# Designing a minibinder against thioredoxin

Target, thioredoxin: MEVTEQNKAKVVVIDSFQSWESHVTQASNQNSPVVVHFTASWCMPSVAMTPVFEELASSYPDVLFLSVDVDEVKEVATRMDVKAMPTFLFLKNGATLDKVVGANPEEIKKRIDGLAESNRVSLA

Starting minibinder: PPSERDRRLFWAVMVKLFVAVLLGEDSEAEYRAMLTDEEWAWRQANRPLVARAIEAFKAGGTPFRLEDFQ

Here is the predicted structure of the unmutated complex.
Amino acid sequence: MEVTEQNKAKVVVIDSFQSWESHVTQASNQNSPVVVHFTASWCMPSVAMTPVFEELASSYPDVLFLSVDVDEVKEVATRMDVKAMPTFLFLKNGATLDKVVGANPEEIKKRIDGLAESNRVSLA
Amino acid sequence: PPSERDRRLFWAVMVKLFVAVLLGEDSEAEYRAMLTDEEWAWRQANRPLVARAIEAFKAGGTPFRLEDFQ
């Protein structure tokens, strides 16, 4: 197996509430913004956004990208008040800063660009 | 009522089309390369239905079921 750290692990698939808490806490400690894709296997637009989200993750190595299937990890979806699919949340320091509902790659990219720029400026 | 096979093929054809559109890689050759021969044949047999479904996707519609476009 090739181990040269390609793009395979850019999106972290969340499989439990504990894993969610761990990754969000670690990102907060490192001042790393987080983008979360809430998806469901019954929702065709959500499923289609998976490879799009992976490409976005490759473009923003300083941002943590997480994927949550709302039926497999109901506790996270409930805690974050996710009611529509797909939903993308934008977090910083554990707090939700923005939310995009629907399969719109340009809107998501716009939010990530603003988040990354704001993070660098606000630390100054 | 649509068969299980038709529902499966509809799903596969449409998910791959949505991906192609969202990535901007939606030339016919690029899209064809994503499909199995069975999926492609189904798409060719159902072109008007697929066209209606992609327009609904671009308009933000959900859910996507075969029955909605027959």

All structures and binding effects described here are computed predictions, with no experimental measurement behind them.

## Round 1

Q: With the starting design as the template, what does the binder substitution Phe57Asn do?

A: It is predicted to impair binding greatly. Phe57, in the binder's third helix, rests against target Pro45 and Ala103. The variant has no reliable bound arrangement, plausibly because small, polar asparagine cannot cover this nonpolar patch. The template stays.

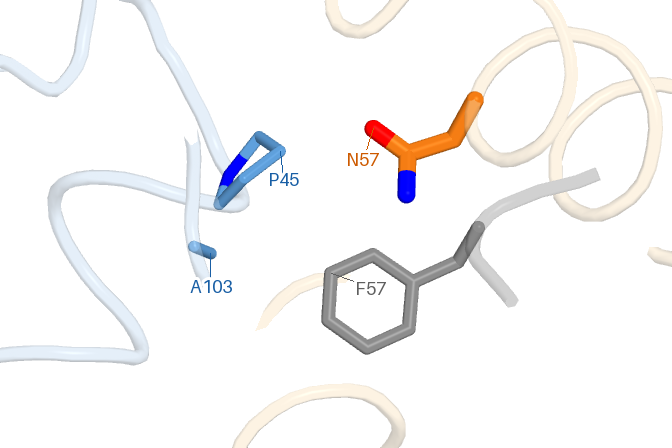
Phe57Asn beside target Pro45 and Ala103, with the old side chain gray, the new one orange and target residues blue. Each close-up shows one of several predicted models, with close polar atoms joined by dashes; the text counts only contacts that most of the models share.

## Round 2

Q: How does Phe18Met, in the binder's first helix, fare?

A: The variant is predicted to bind far worse and is dropped. Phe18 lies against target Met44, and with methionine the binder cannot be placed with confidence. A flexible hydrophobic chain appears to be a poor stand-in for the flat ring.

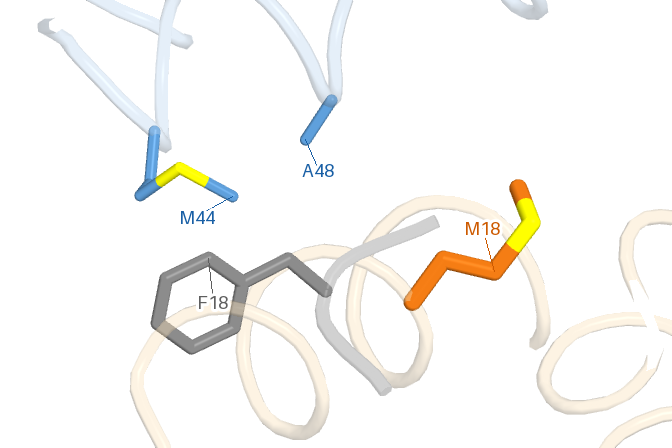
Phe18Met with target Met44 and Ala48.

## Round 3

Q: What happens when Trp11Phe exchanges one aromatic residue for another in the binder's first helix?

A: The substitution is predicted to be very harmful, so Trp11 stays. Tryptophan spans target Ser41, Trp42, Met44 and Val47. The smaller ring probably cannot reach across that surface, although the variant's placement is too uncertain to show which contacts survive.

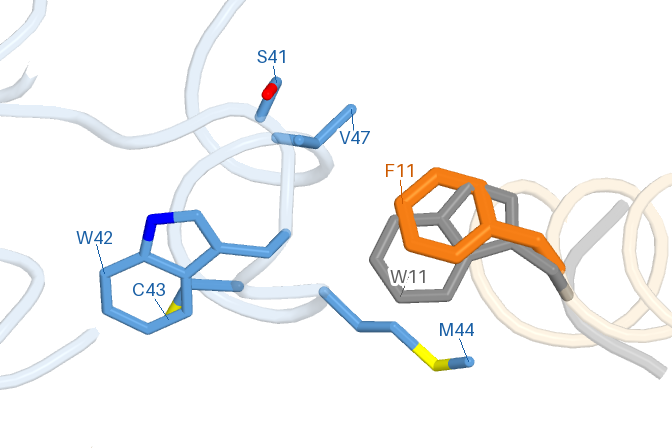
Trp11Phe with target Ser41, Trp42, Cys43, Met44 and Val47.

## Round 4

Q: What is the effect of Leu22Tyr, farther along the same helix?

A: Predicted binding is much worse, and the template is unchanged. Binder Leu22 nestles among target Ala48, Met49, Val52 and Pro105. No dependable complex emerges with tyrosine, which may be too long and too polar at its tip for this hydrophobic pocket.

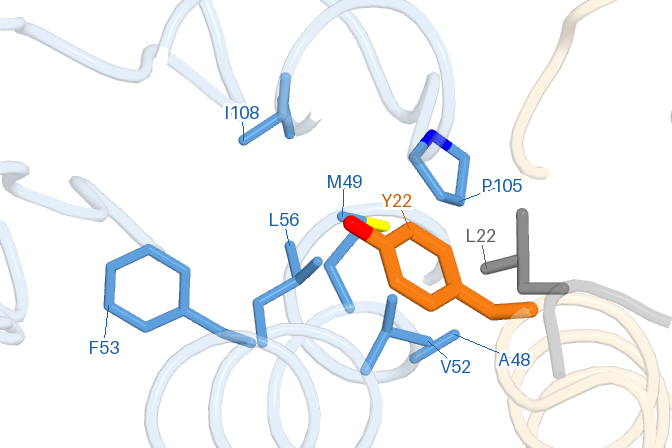
Leu22Tyr laid onto the template's pose, near target Ala48, Met49, Val52 and Pro105.

## Round 5

Q: How does Glu25Tyr, in a binder loop, affect binding?

A: It is predicted to impair binding severely and is not kept. Glu25 has no consistent target contact in the template, and the variant's binding position is uncertain. The contacts do not explain this result.

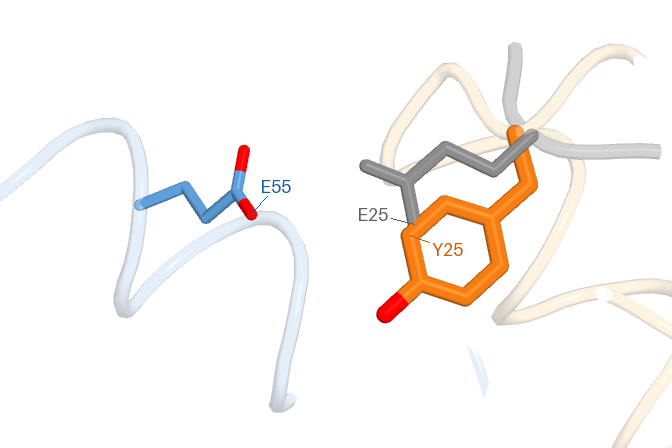
Glu25Tyr overlaid on the template's pose, with target Glu55.

## Round 6

Q: What follows from Val19Thr in the binder's first helix?

A: It is predicted to improve binding greatly, and the variant becomes the template. Val19 touches target Ala48 and Pro51. Threonine keeps the Pro51 contact and forms a hydrogen bond to the Ala48 backbone, while binder Val15 gains a contact with target Val47.

Threonine has nearly the shape of valine, with a hydroxyl replacing one methyl group. The gain likely comes from adding a well-placed polar interaction while preserving the fit.

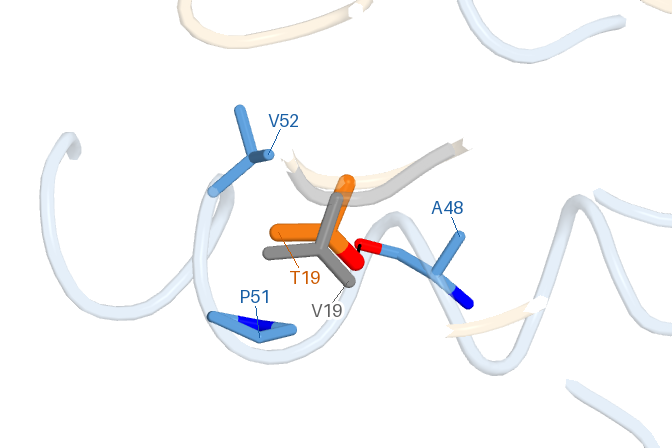
Val19Thr with target Ala48, Pro51 and Val52.

## Round 7

Q: Phe18Tyr adds a hydroxyl to a ring in the binder's first helix. What is the result?

A: The variant is predicted to bind much worse and is set aside. Tyrosine still meets target Met44, as phenylalanine does, but binder Phe64 loses its contact with that methionine. The hydroxyl may be hard to accommodate in these nonpolar surroundings.

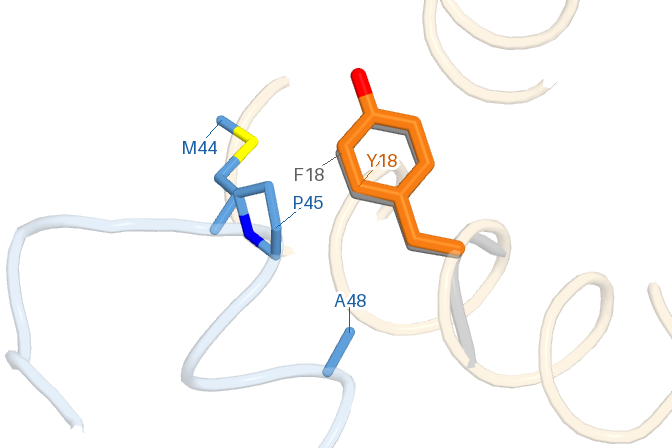
Phe18Tyr with target Met44, Pro45 and Ala48.

## Round 8

Q: What does Pro63Asp do in the loop after the binder's third helix?

A: It is predicted to be helpful and joins Val19Thr in the template. Neither residue makes a persistent target contact, so the contacts offer no explanation. A change in loop flexibility or charge next to binder Phe64 is one possibility.

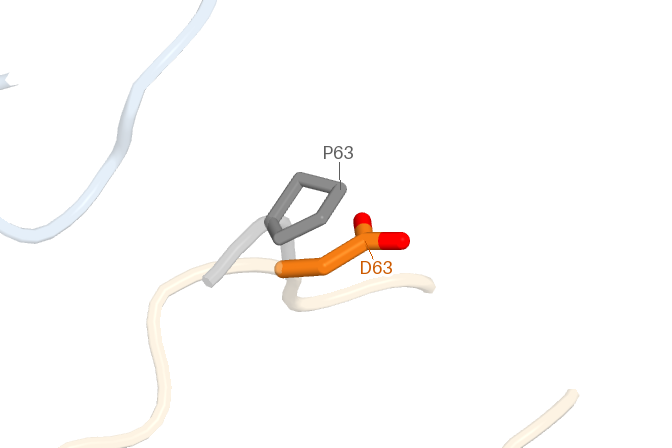
Pro63Asp, with no target residue close enough to draw.

## Round 9

Q: How does Thr62Leu, in the same loop, compare with the template?

A: It is predicted to bind worse, so Thr62 remains. Threonine only grazes target Cys43, Pro45 and Met85. Leucine also brushes target Pro86 and Gly102, but all these contacts stay marginal. It may add hydrophobic surface without burying it well.

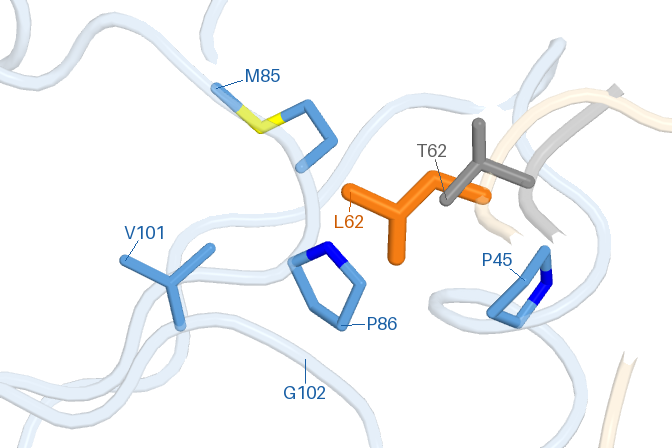
Thr62Leu with target Pro45, Met85, Pro86, Val101 and Gly102.

## Round 10

Q: What comes of Ala33Glu in the binder's second helix?

A: It is predicted to be harmless, with little change in binding, and is not adopted. Neither side chain steadily engages the target, which probably explains why the added charge is tolerated.

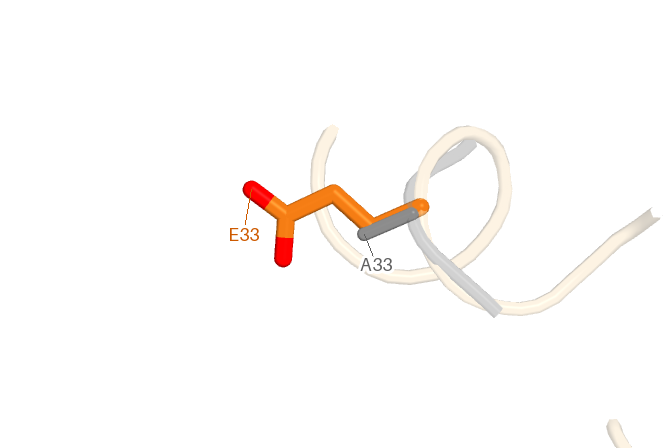
Ala33Glu, with no target residue within drawing range.

## Round 11

Q: How does Leu23Arg, in the binder's first helix, change binding?

A: Predicted binding is about the same, and the template keeps leucine. Leu23 contacts target Val52, whereas arginine forms a salt bridge with target Glu55. The new charge pairing may roughly offset the lost hydrophobic contact.

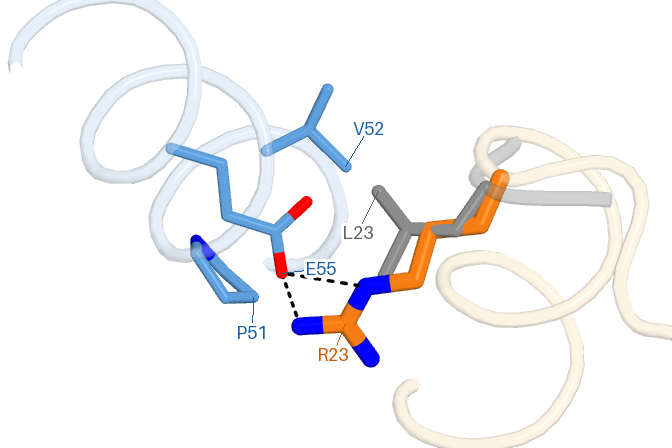
Leu23Arg with target Pro51, Val52 and Glu55.

## Round 12

Q: What is the outcome of Phe10Val, earlier in that helix?

A: It is predicted to be very harmful and is discarded. Binder Phe10 reaches target Met44, but valine makes no lasting contact, and binder Phe64 also loses touch with Met44.

Contacts appear between binder Trp11 and target Val47, binder Thr19 and target Ala48, and binder Leu66 and target Met44. These apparently cannot make up for two aromatic rings leaving the methionine.

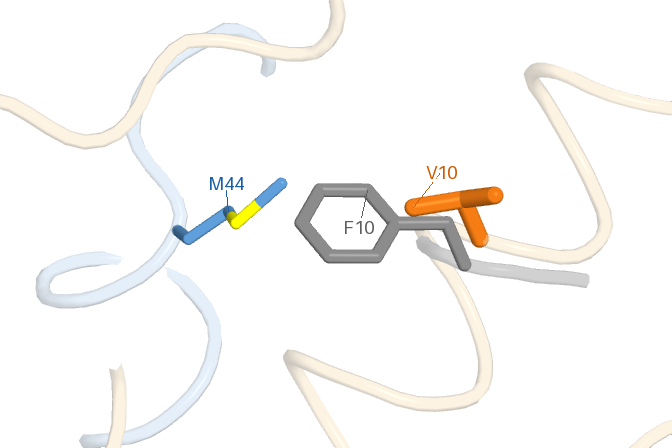
Phe10Val with target Met44.

## Round 13

Q: How does the binder respond to Val15Trp in its first helix?

A: It is predicted to bind far worse, so Val15 stays. Valine sits against target Met44 and Val47. Tryptophan keeps Val47 and reaches target Pro51 but gives up Met44, while binder Trp11 loses target Ser41. The bulky ring may shift the helix out of its close fit.

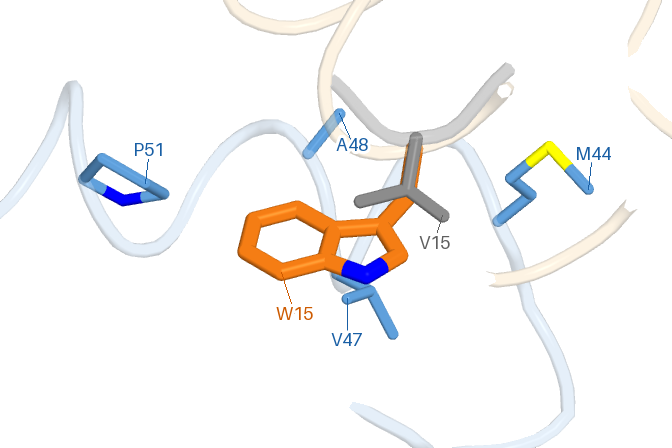
Val15Trp with target Met44, Val47, Ala48 and Pro51.

## Round 14

Q: What does the binder substitution Phe18Asp do?

A: It is predicted to impair binding greatly and is not carried forward. With the ring that meets target Met44 gone, no credible bound structure emerges. Aspartate probably offers too little nonpolar surface, and burying its charge would be costly.

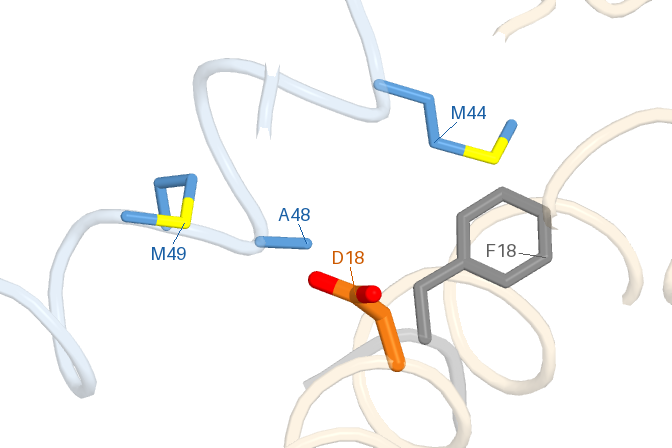
Phe18Asp laid onto the template's pose, with target Met44, Ala48 and Met49.

## Round 15

Q: How does Phe18Tyr fare now that the template includes Pro63Asp?

A: Again it is predicted to be very harmful, and Phe18 is retained. Either ring contacts target Met44, but this time the contact lost is between binder Trp11 and target Ser41. Since the two tyrosine rounds lose different contacts, neither loss alone explains both. Together with the methionine and aspartate results, this suggests that the site needs both the shape and the nonpolar character of phenylalanine.

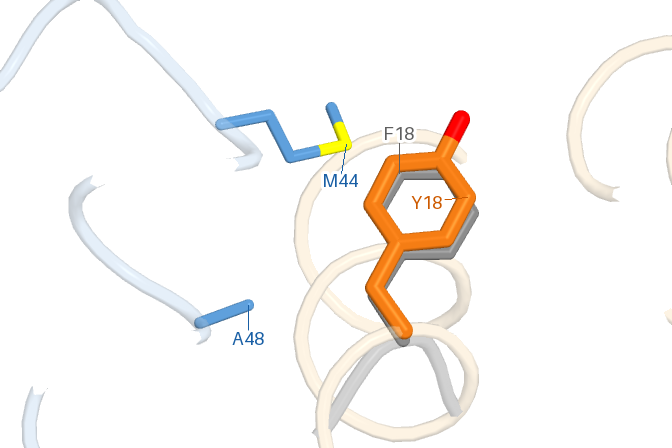
Phe18Tyr with target Met44 and Ala48.

## Round 16

Q: What happens with Leu22Ser in the binder's first helix?

A: The variant is predicted to bind much worse and is dropped. In this template, Leu22 touches target Ala48, Met49, Val52, Ala103 and Pro105, while the serine variant cannot be reliably positioned. Serine likely leaves the pocket underfilled. Since tyrosine also fares badly, a medium-sized hydrophobic side chain seems to suit it.

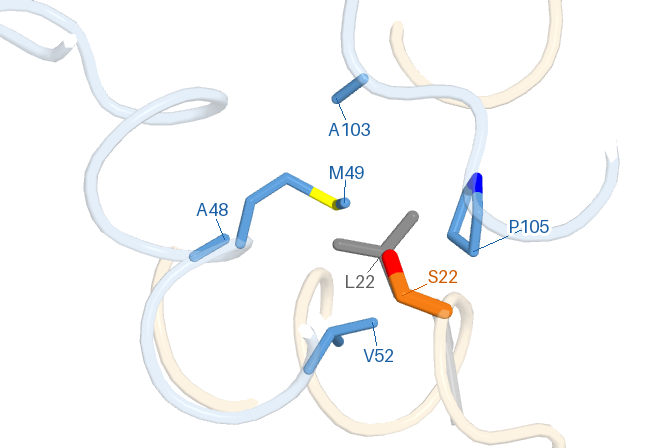
Leu22Ser with target Ala48, Met49, Val52, Ala103 and Pro105.

## Round 17

Q: What is the effect of Phe57Val in the binder's third helix?

A: It is predicted to impair binding severely, so Phe57 stays. Valine keeps neither of the ring's contacts with target Pro45 and Ala103. Binder Phe10, Trp11 and Phe64 also lose target Met44, Ser41 and Pro45, respectively. As both valine and asparagine do poorly, the ring's size and reach probably help seat the wider interface.

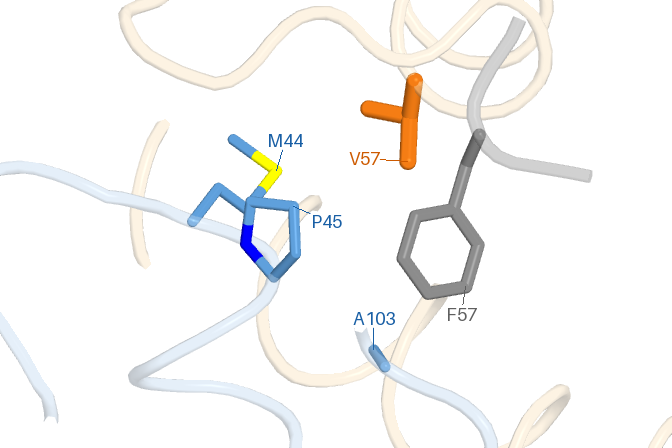
Phe57Val with target Met44, Pro45 and Ala103.

## Round 18

Q: How does Ala59Ser, in the same helix, affect the design?

A: It is predicted to be harmless but brings no clear gain, and the template is unchanged. Neither residue holds a contact with the target, consistent with a small substitution outside the interface.

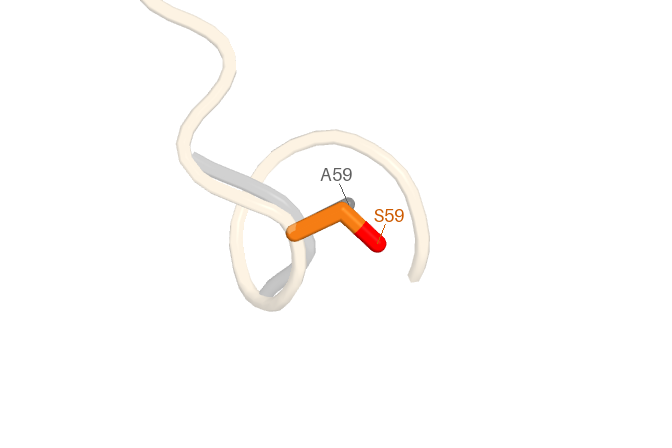
Ala59Ser, with no target residue near enough to show.

## What thioredoxin wants from a binder

The best design carries Val19Thr/Pro63Asp. It is predicted to bind far better than the start, with a confidently modelled interface.

Final minibinder: PPSERDRRLFWAVMVKLFTAVLLGEDSEAEYRAMLTDEEWAWRQANRPLVARAIEAFKAGGTDFRLEDFQ

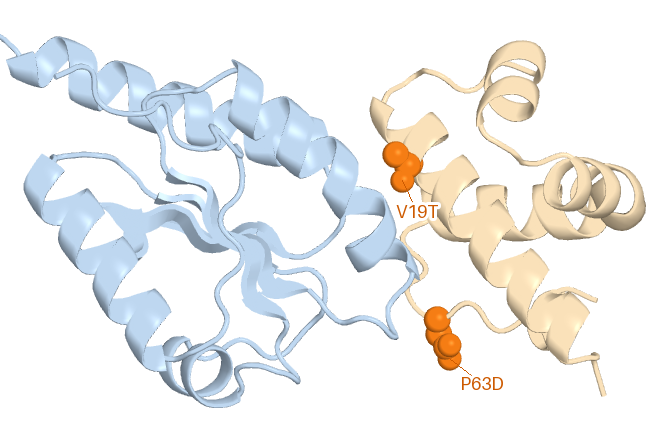
The final complex, with the target pale blue, the binder pale orange and the side chains changed by Val19Thr/Pro63Asp as orange spheres.

The predictions favor a hydrophobic enclosure around target Met44, formed by binder Phe10, Trp11, Met14, Val15, Phe18 and Phe64, although Met14 and Phe64 are untested. Among the residues tried, they prefer phenylalanine at binder positions 10 and 18, broad tryptophan at 11 and compact valine at 15. They also favor binder Phe57 against target Pro45 and Ala103, and binder Leu22 in the pocket around target Met49 and Val52.

The predicted gains come from binder Thr19, which hydrogen-bonds to the backbone of target Ala48, and from binder Asp63, whose benefit the contacts leave unexplained. Binder position 23 accepts leucine or arginine, and positions 33 and 59 tolerate the polar residues tried.

The predictions argue against shrinking the binder's interface aromatics, adding polarity at 18 or 22, or adding bulk at 15. They also disfavor tyrosine at 25 and leucine at 62, so even a loop position with little target contact can matter.